# Nanobody variants against the La-type domain of Drosophila La protein

The target is the helix-turn-helix La-type RNA-binding domain of the La protein homolog from Drosophila melanogaster. The site considered here is a surface of helices and adjoining loops that mixes hydrophobic, polar and charged side chains.

Target sequence: AGGFTKQERAIIRQVEYYFGDANLNRDKFLREQIGKNEDGWVPLSVLVTFKRLASLSTDLSEIVAALNKSEEGLVEISEDKLSLRRHPERPIPE

Starting nanobody (VHH) sequence: EVQLLESGGGEVQPGGSLRLSCAASGFTNGNYVMSWYRQAPGKQREWVSTIFQNGAAGYAESVKGRFTISRDNAKNTLYLQMSSLRAEDTAVYYCAAFQVNPEYGSAYRYWGQGTLVTVKP

This is the structural model for those sequences.
Amino acid sequence: AGGFTKQERAIIRQVEYYFGDANLNRDKFLREQIGKNEDGWVPLSVLVTFKRLASLSTDLSEIVAALNKSEEGLVEISEDKLSLRRHPERPIPE
Amino acid sequence: EVQLLESGGGEVQPGGSLRLSCAASGFTNGNYVMSWYRQAPGKQREWVSTIFQNGAAGYAESVKGRFTISRDNAKNTLYLQMSSLRAEDTAVYYCAAFQVNPEYGSAYRYWGQGTLVTVKP
């Protein structure tokens, strides 16, 4: 509803695009990063090197604050706030 | 290169307070995220708290309301104010820092040596 800034919506949309079905089918680098860690966690420090997200923000606190407002349930934030993953109940397409 | 040195650990009675410090050096331009972790004997290292450069902070549920993380960016010093300490808070506490280098697609986590906090039974 009315609680998101334009910037926050853009950040959420971009991160959810990365972890979306279409992108994960094509994005070998991100799938490799998911596979490097137990439980599929990808460090935010890696994600902010992606050009489109970096053009929106490289401020981890801003990215985390925006994602906490997302209602889609696709992306989970780690307990220490430094990693993201696709929610385990939303399996990655083959 | 980032170097981290913790201090302020010691022995304390249940219900007591301690303030941990982490002196940091070698920071370059860019965003740094700083954290406290702890490791009790025979247990895995667990996250305690994270603070971003702008002061936004998060806490593990087990310490929420009792611990306060803060940073003094001018002194490059991270703090953990601990209160209402319990026996289960006994651990070696580690300072950690994340430095991101987006140009090279790399990130590094740096660890301090740790400082021991003992809450007497």
């Amino acid at each position: 509803a009315g609680g998101f800034t334009k910037q926050e919506r853009a950040i959420i949309r971009q991160v959810e695009y990365y972890f979306g079905d279409a992108n994960l089918n094509r994005d070998k680098f991100l799938r490799e990063q998911i596979g490097k860690n137990e439980d599929g966690w990808v460090p935010l420090s890696v994600l902010v090197t992606f050009k489109r997200l970096a053009s929106l923000s490289t401020d981890l606190s801003e990215i985390v604050a925006a994602l906490n407002k997302s209602e889609e349930g696709l992306v989970e934030i780690s307990e220490d706030k430094l990693s993201l993953r696709r929610h385990p109940e939303r399996p990655i397409p083959e | 290169e980032v170097q981290l040195l913790e201090s302020g650990g010691g022995e304390v009675q249940p219900g007591g307070s301690l303030r941990l410090s982490c002196a940091a050096s070698g920071f370059t331009n860019g965003n740094y995220v700083m954290s406290w972790y702890r490791q009790a004997p025979g247990k895995q290292r667990e996250w305690v708290s994270t603070i971003f450069q702008n002061g936004a902070a998060g806490y593990a549920e087990s310490v929420k309301g009792r611990f306060t993380i803060s940073r003094d960016n001018a002194k490059n010093t991270l703090y953990l104010q601990m209160s209402s300490l319990r026996a289960e808070d006994t651990a070696v506490y580690y300072c950690a820092a994340f430095q991101v280098n987006p140009e090279y697609g790399s990130a590094y986590r740096y660890w301090g040596q740790g400082t021991l906090v003992t809450v007497k039974p």

On the target, the helical part of the site comprises S45, V46, V48, T49, L60, S61, V64, A65 and N68. The loops contribute T58, D59 and the stretch E79, D80, K81 and L82. Numbering runs sequentially along each chain and follows no antibody scheme.

All structures and outcomes are computed, and none has been confirmed by experiment. Each trial mutates the running best, initially the starting nanobody, and is compared with it.

## Trial 1: V33L/T50K/S106L

This trial mutates V33 in CDR1, T50 in CDR2 and S106 in CDR3. The starting nanobody cannot be placed reliably on the target, so none has an assignable contact. Following V33L/T50K/S106L, the binder is predicted to bind less tightly.

The variant's placement is also uncertain, and the effects of the larger hydrophobic side chains and the added positive charge cannot be separated. The starting design remains the running best.

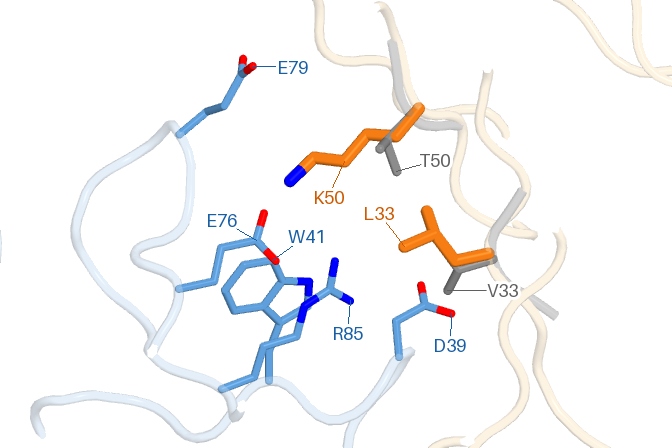
V33L and T50K near target D39, W41, E76, E79 and R85, with the old binder laid onto the new pose, old side chains in gray, new ones in orange and target residues in blue. Dashes in these pictures mark polar contacts in a single prediction; the text follows the consensus of the predictions, so the two can differ.

## Trial 2: V100S/P102Y/S106N

These mutations all fall in CDR3, where V100, P102 and S106 have no defined partners on the target. The predicted affinity conferred by V100S/P102Y/S106N trails that of the running best.

No dependable binding mode emerges. The set removes a hydrophobic valine and a backbone-restraining proline, but there are no contacts to show whether either matters. It is not carried forward.

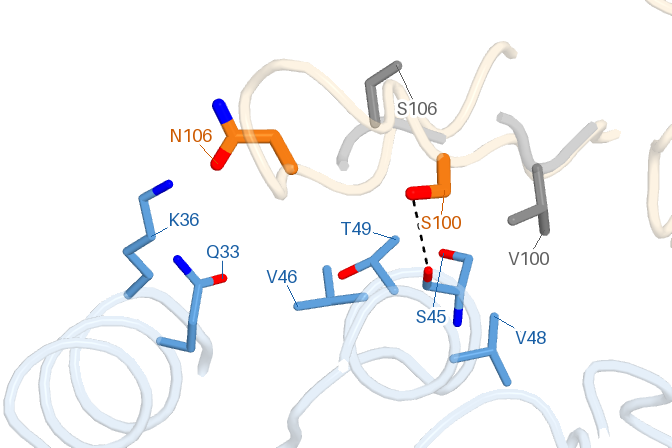
V100S and S106N with target Q33, K36, S45, V46, V48 and T49.

## Trial 3: G105D

G105D puts an acidic side chain on a CDR3 glycine whose position against the target is undetermined. When it is introduced into the running best, modelled binding is left essentially unchanged.

Neither version docks convincingly, so the tie says little about what a formed interface would tolerate here. Glycine stays.

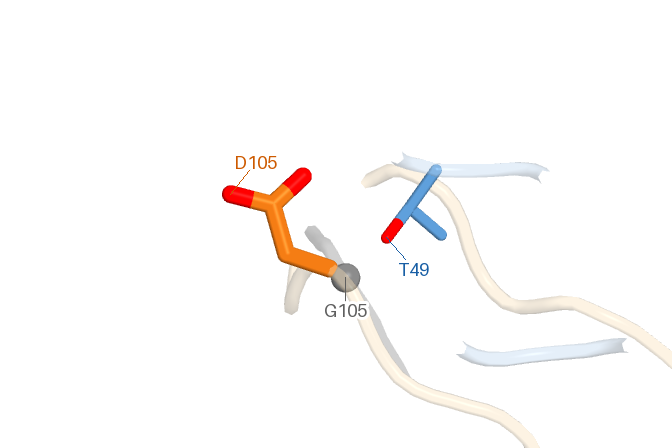
G105D with target T49.

## Trial 4: V33L

V33L, now on its own, adds one carbon to a CDR1 side chain with no established contacts. Following this mutation, the binder is expected to hold the target less tightly.

The complex remains too uncertain to supply a structural reason. Leucine is unfavorable without the other mutations of trial 1, though that does not show they are harmless. Valine is retained.

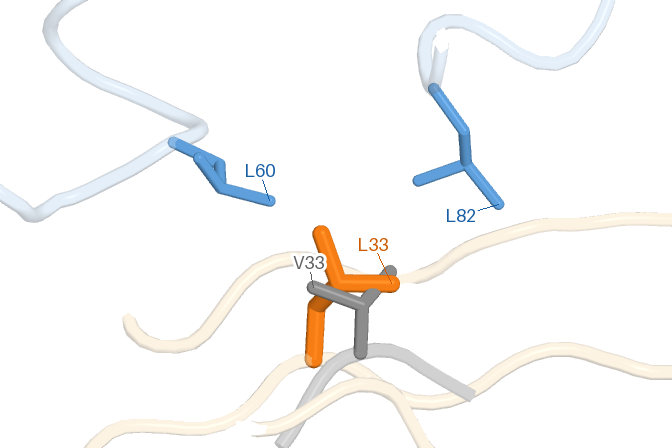
V33L with target L60 and L82.

## Trial 5: G58F

G58F adds an aromatic ring at a CDR2 glycine that has no assignable target contact. The computed affinity conferred by G58F exceeds that of the running best.

The nanobody now adopts a credible pose, with F58 resting against target V64 and K81. A phenyl ring suits both valine and the aliphatic stem of lysine, and it probably anchors the binder by bridging the helix and the loop that carry them. G58F is carried forward.

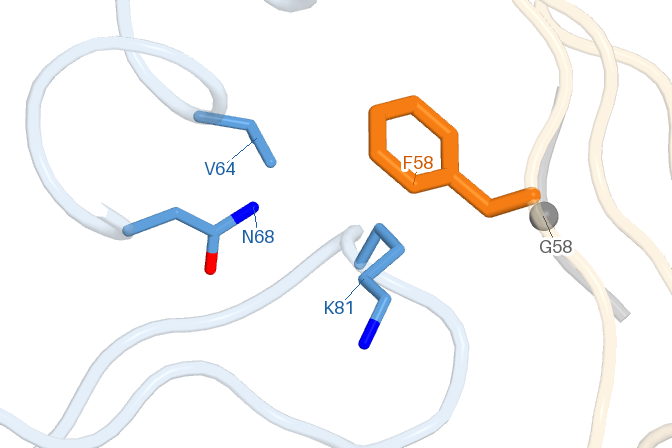
G58F with target V64, N68 and K81.

## Trial 6: F98A/P102L/A107S

In CDR3, F98 lies against target L82, P102 grazes target T49, and A107 makes no consistent contact. When F98A/P102L/A107S is introduced into the running best, predicted binding is improved.

The new side chains make only light contact: A98 with target L82, L102 with target V48, T49, T58 and L60, and S107 with target S45. Elsewhere, framework W47 settles against target K81, and the backbone of binder G105 gains a hydrogen bond to target S45. Removing a bulky ring and a proline may let CDR3 seat differently, but no single mutation can be credited. All three are kept.

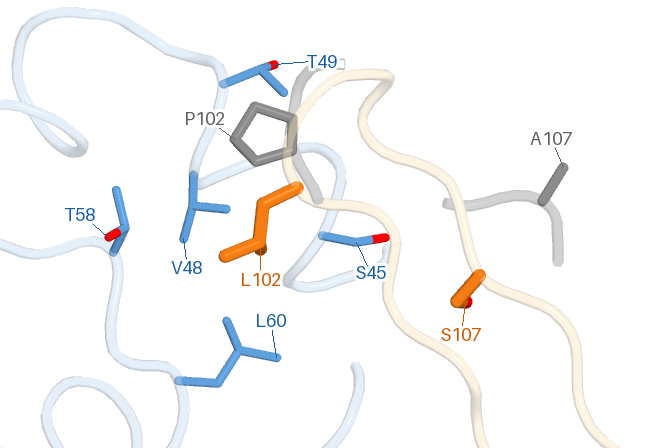
P102L and A107S with target S45, V48, T49, T58 and L60.

## Trial 7: G105F

G105F places a phenyl ring on the CDR3 glycine whose backbone hydrogen-bonds to target S45. Following G105F, the binder is predicted to bind far less tightly.

The nanobody no longer has a well-defined position on the target. A backbone hydrogen bond requires close approach, which a large side chain may obstruct, and glycine also permits backbone angles that other residues disfavor. The mutation is dropped.

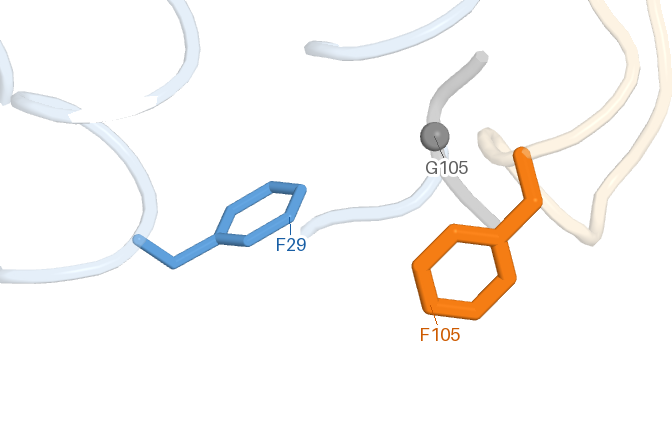
G105F with target F29, the old binder laid onto the new pose.

## Trial 8: R109F

R109F exchanges a CDR3 arginine, which forms a salt bridge with target D80, for an uncharged aromatic residue. The modelled affinity conferred by R109F falls far below that of the running best.

The variant cannot be positioned with confidence. Phenylalanine offers a carboxylate neither a positive charge nor a hydrogen-bond donor, which suggests that the salt bridge helps hold the binder on this acidic loop. R109 stays.

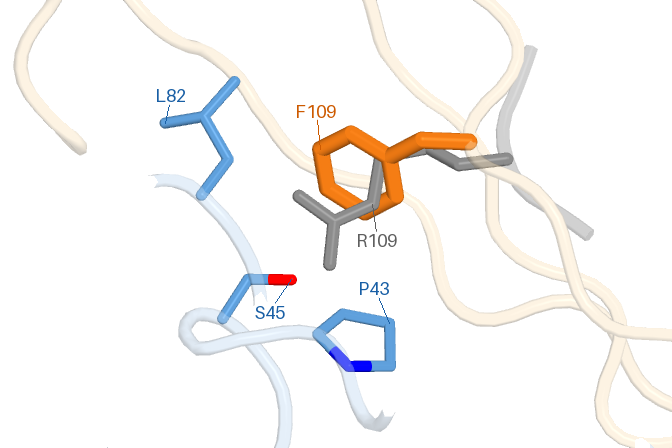
R109F with target P43, S45 and L82, the old binder laid onto the new pose.

## Trial 9: V33Y

Binder V33 in CDR1 now sits against target L82, and V33Y replaces it with a much longer aromatic side chain. When V33Y is introduced into the running best, computed binding is weakened.

Y33 reaches target L60 and hydrogen-bonds to the backbone of target T58. Binder T50 and F52 come against target L82, and binder Y37 against target D80. However, binder W47 loses target K81, binder F58 loses target V64, and the bond from G105 to target S45 disappears. Tyrosine seems to gain its contacts by displacing the rest of the interface. Together with V33L, this points to a preference for a compact residue, and valine is kept.

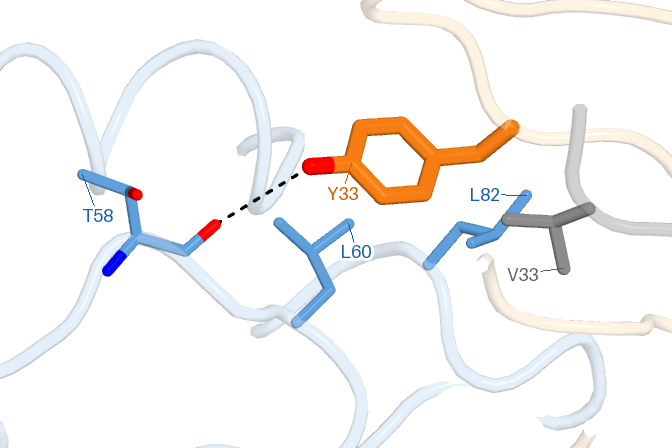
V33Y with target T58, L60 and L82.

## Trial 10: A56Q

A56Q lengthens a CDR2 residue that only brushes target S61. Following A56Q, the binder is expected to bind less tightly.

Q56 makes only marginal contact with target S61 and A65. Binder Y37, F52 and L102 gain packing against target D80, V64 and V48, respectively. In exchange, W47 parts from target K81, and the hydrogen bonds from binder N54 to target S61 and from binder G105 to target S45 are lost. The added packing apparently fails to compensate, and alanine remains.

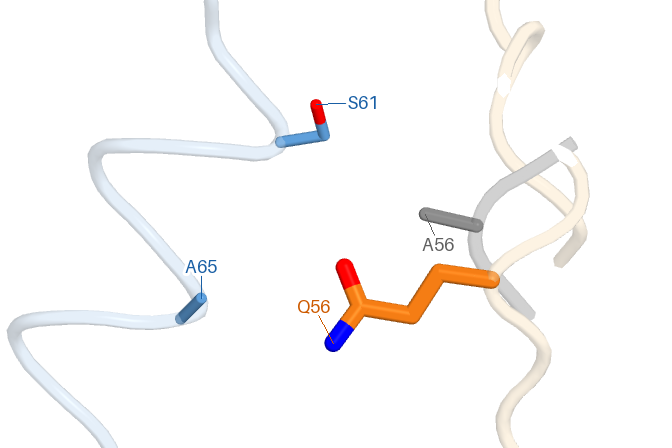
A56Q with target S61 and A65.

## Trial 11: N54D/G105L/S106D

N54 in CDR2 hydrogen-bonds to target S61. In CDR3, the G105 backbone bonds to target S45, which S106 also skims. The predicted affinity conferred by N54D/G105L/S106D trails that of the running best by a wide margin.

No reliable pose remains. Leucine may crowd position 105, as proposed for phenylalanine, while D54 gives up an amide donor and could be repelled by target D59. The trial does not isolate either effect or that of S106D, and the set is discarded.

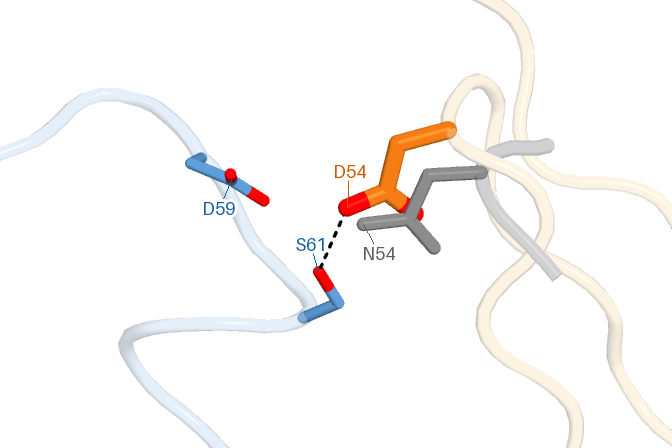
N54D with target D59 and S61.

## Trial 12: V100I

V100I extends by one carbon a CDR3 valine that rests against target S45 and L60. When V100I is introduced into the running best, modelled binding is improved.

I100 lies against target L60 and acquires no new partner, so the contacts alone do not explain the gain. Isoleucine keeps the branched shape of valine and may simply fill the space better. V100I is carried forward.

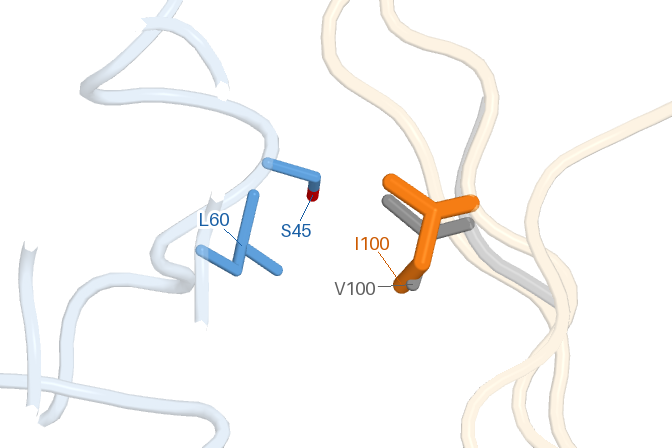
V100I with target S45 and L60.

## Trial 13: G105Y

G105Y substitutes tyrosine at the CDR3 glycine that bonds through its backbone to target S45. Following G105Y, the binder is predicted to hold the target much less tightly.

Y105 loses that hydrogen bond and merely grazes S45. Binder Y104 moves against target V46 and T49, and F58 against target A65, but framework Y37 loses its hydrogen bond to target D80 and F52 leaves target K81. Bulk at 105 appears to shift the binder enough to disturb the other side of the interface. The running best is unchanged.

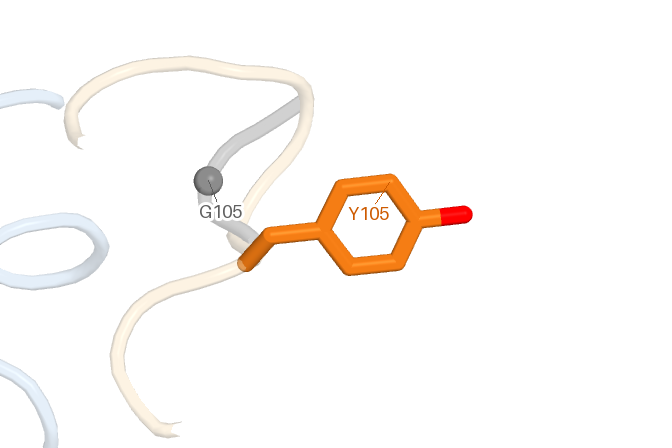
G105Y with the old binder laid onto the new pose and no target residue near enough to draw.

## Trial 14: F58G

F58G removes the CDR2 ring that lies across target V64 and K81, restoring the starting residue. The computed affinity conferred by F58G is far lower than that of the running best.

The binding mode becomes uncertain again, even with the accumulated CDR3 mutations in place. This mirrors trial 5 and supports reading F58 as an anchor on which the other contacts depend. Phenylalanine is retained.

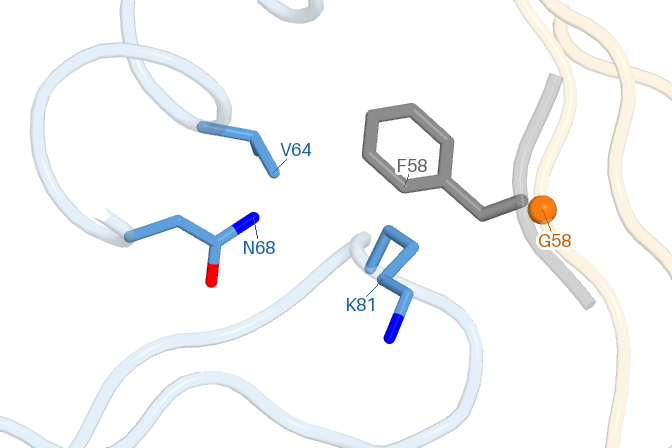
F58G with target V64, N68 and K81.

## Trial 15: G105I

G105I puts a branched aliphatic side chain where the CDR3 backbone hydrogen-bonds to target S45. When G105I is introduced into the running best, predicted binding is weakened.

I105 nestles against target V46 and T49, and binder L102 gains packing with target S45 and V48. The backbone bond is lost, however, as is the bond from binder Y37 to target D80. The new hydrophobic contact may explain why the penalty is smaller than for the aromatic residues, but it does not seem to replace the close approach that glycine allows. G105 stays.

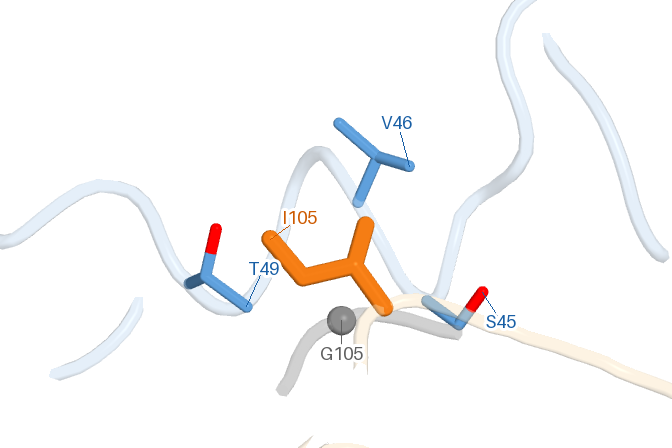
G105I with target S45, V46 and T49.

## Trial 16: Y104D

Y104D replaces a CDR3 tyrosine, in only glancing contact with target T49, with a small acidic residue. Following Y104D, the binder is expected to bind slightly more tightly.

D104 touches T49 just as lightly, so the contacts offer no explanation. A polar residue may be better suited to a position where the ring does little packing against the target. Y104D is carried forward.

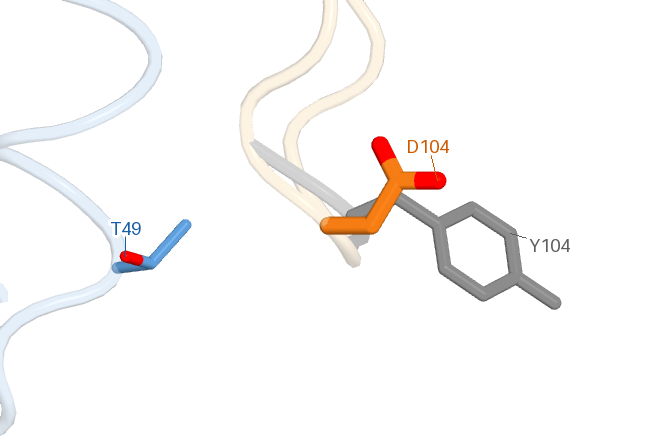
Y104D with target T49.

## Trial 17: T50H

T50H introduces an imidazole ring at a CDR2 threonine that hydrogen-bonds to the backbone of target D80. The modelled affinity conferred by T50H lags far behind that of the running best.

H50 keeps the hydrogen bond and adds contact with target L82, while binder F58 reaches target A65. Yet binder V33 loses L82, both F52 and F58 lose target K81, and framework E46 comes close to the like-charged target E79. The larger side chain probably acts as a wedge, preserving its own bond at the expense of the surrounding packing. Threonine is kept.

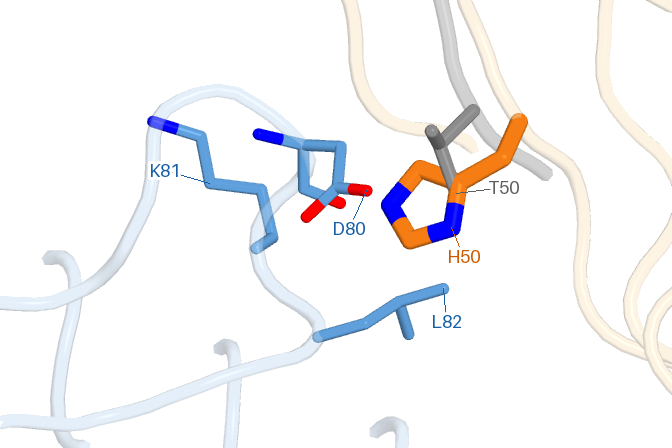
T50H with target D80, K81 and L82.

## Trial 18: S106M

S106M swaps a CDR3 serine at the fringe of target S45 for a longer, nonpolar residue. When S106M is introduced into the running best, computed binding is left essentially unchanged.

M106 likewise only skims S45, suggesting that this side chain contributes little to the interface. The mutation is not adopted.

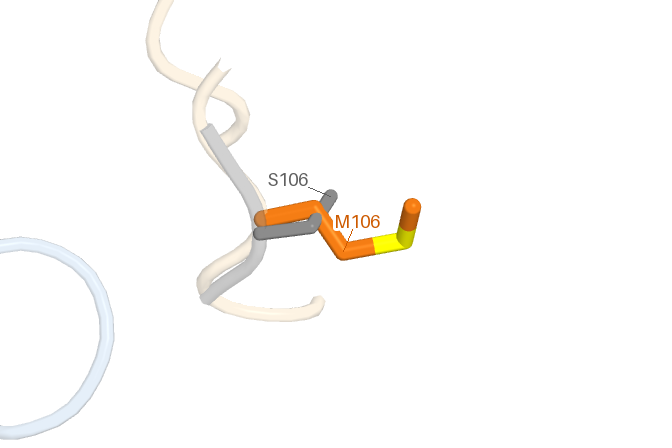
S106M, with no target residue near enough to draw.

## The best design and what the target favors

The best design is that of trial 16, which carries G58F/F98A/V100I/P102L/Y104D/A107S. It is predicted to bind far better than the starting nanobody, and its interface is modelled with moderate confidence.

Final sequence: EVQLLESGGGEVQPGGSLRLSCAASGFTNGNYVMSWYRQAPGKQREWVSTIFQNGAAFYAESVKGRFTISRDNAKNTLYLQMSSLRAEDTAVYYCAAAQINLEDGSSYRYWGQGTLVTVKP

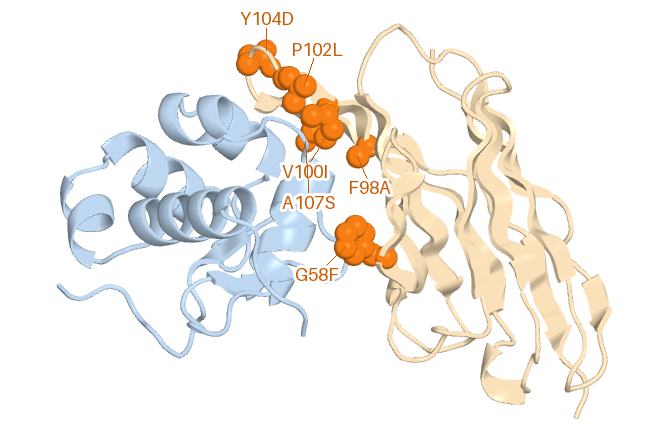
The whole final complex, with the target in pale blue, the binder in pale orange and side chains that differ from the start as orange spheres.

The predictions favor a binder that surrounds the target loop from E79 to L82 with aromatic packing and polar bonds. Binder F58 spans target V64 and K81, F52 lies against target L60, S61 and K81, and framework W47 covers target E79, D80 and K81. Target D80 takes a salt bridge from binder R109, a hydrogen bond from Y37 and, through its backbone, a hydrogen bond with T50. Single mutations support an aromatic ring at 58, a positive charge at 109 and a small polar residue at 50, whereas the roles of Y37, W47 and F52 rest on modelled contacts alone.

Around this core, the predictions favor a compact V33 against target L82, the amide of N54 bonded to target D59 and S61, and a small residue at binder position 56. In CDR3 they favor isoleucine at 100, which meets target L60 when introduced and target S45 in the final model, and glycine at 105, whose backbone bonds to target S45. Binder positions 104 and 106 appear more permissive.

The changes to avoid are removing the ring at binder position 58, removing the charge at 109, and adding bulk at 33, 50, 56 or 105. In these models, larger side chains at those positions often gain local contacts while costing established ones elsewhere in the interface.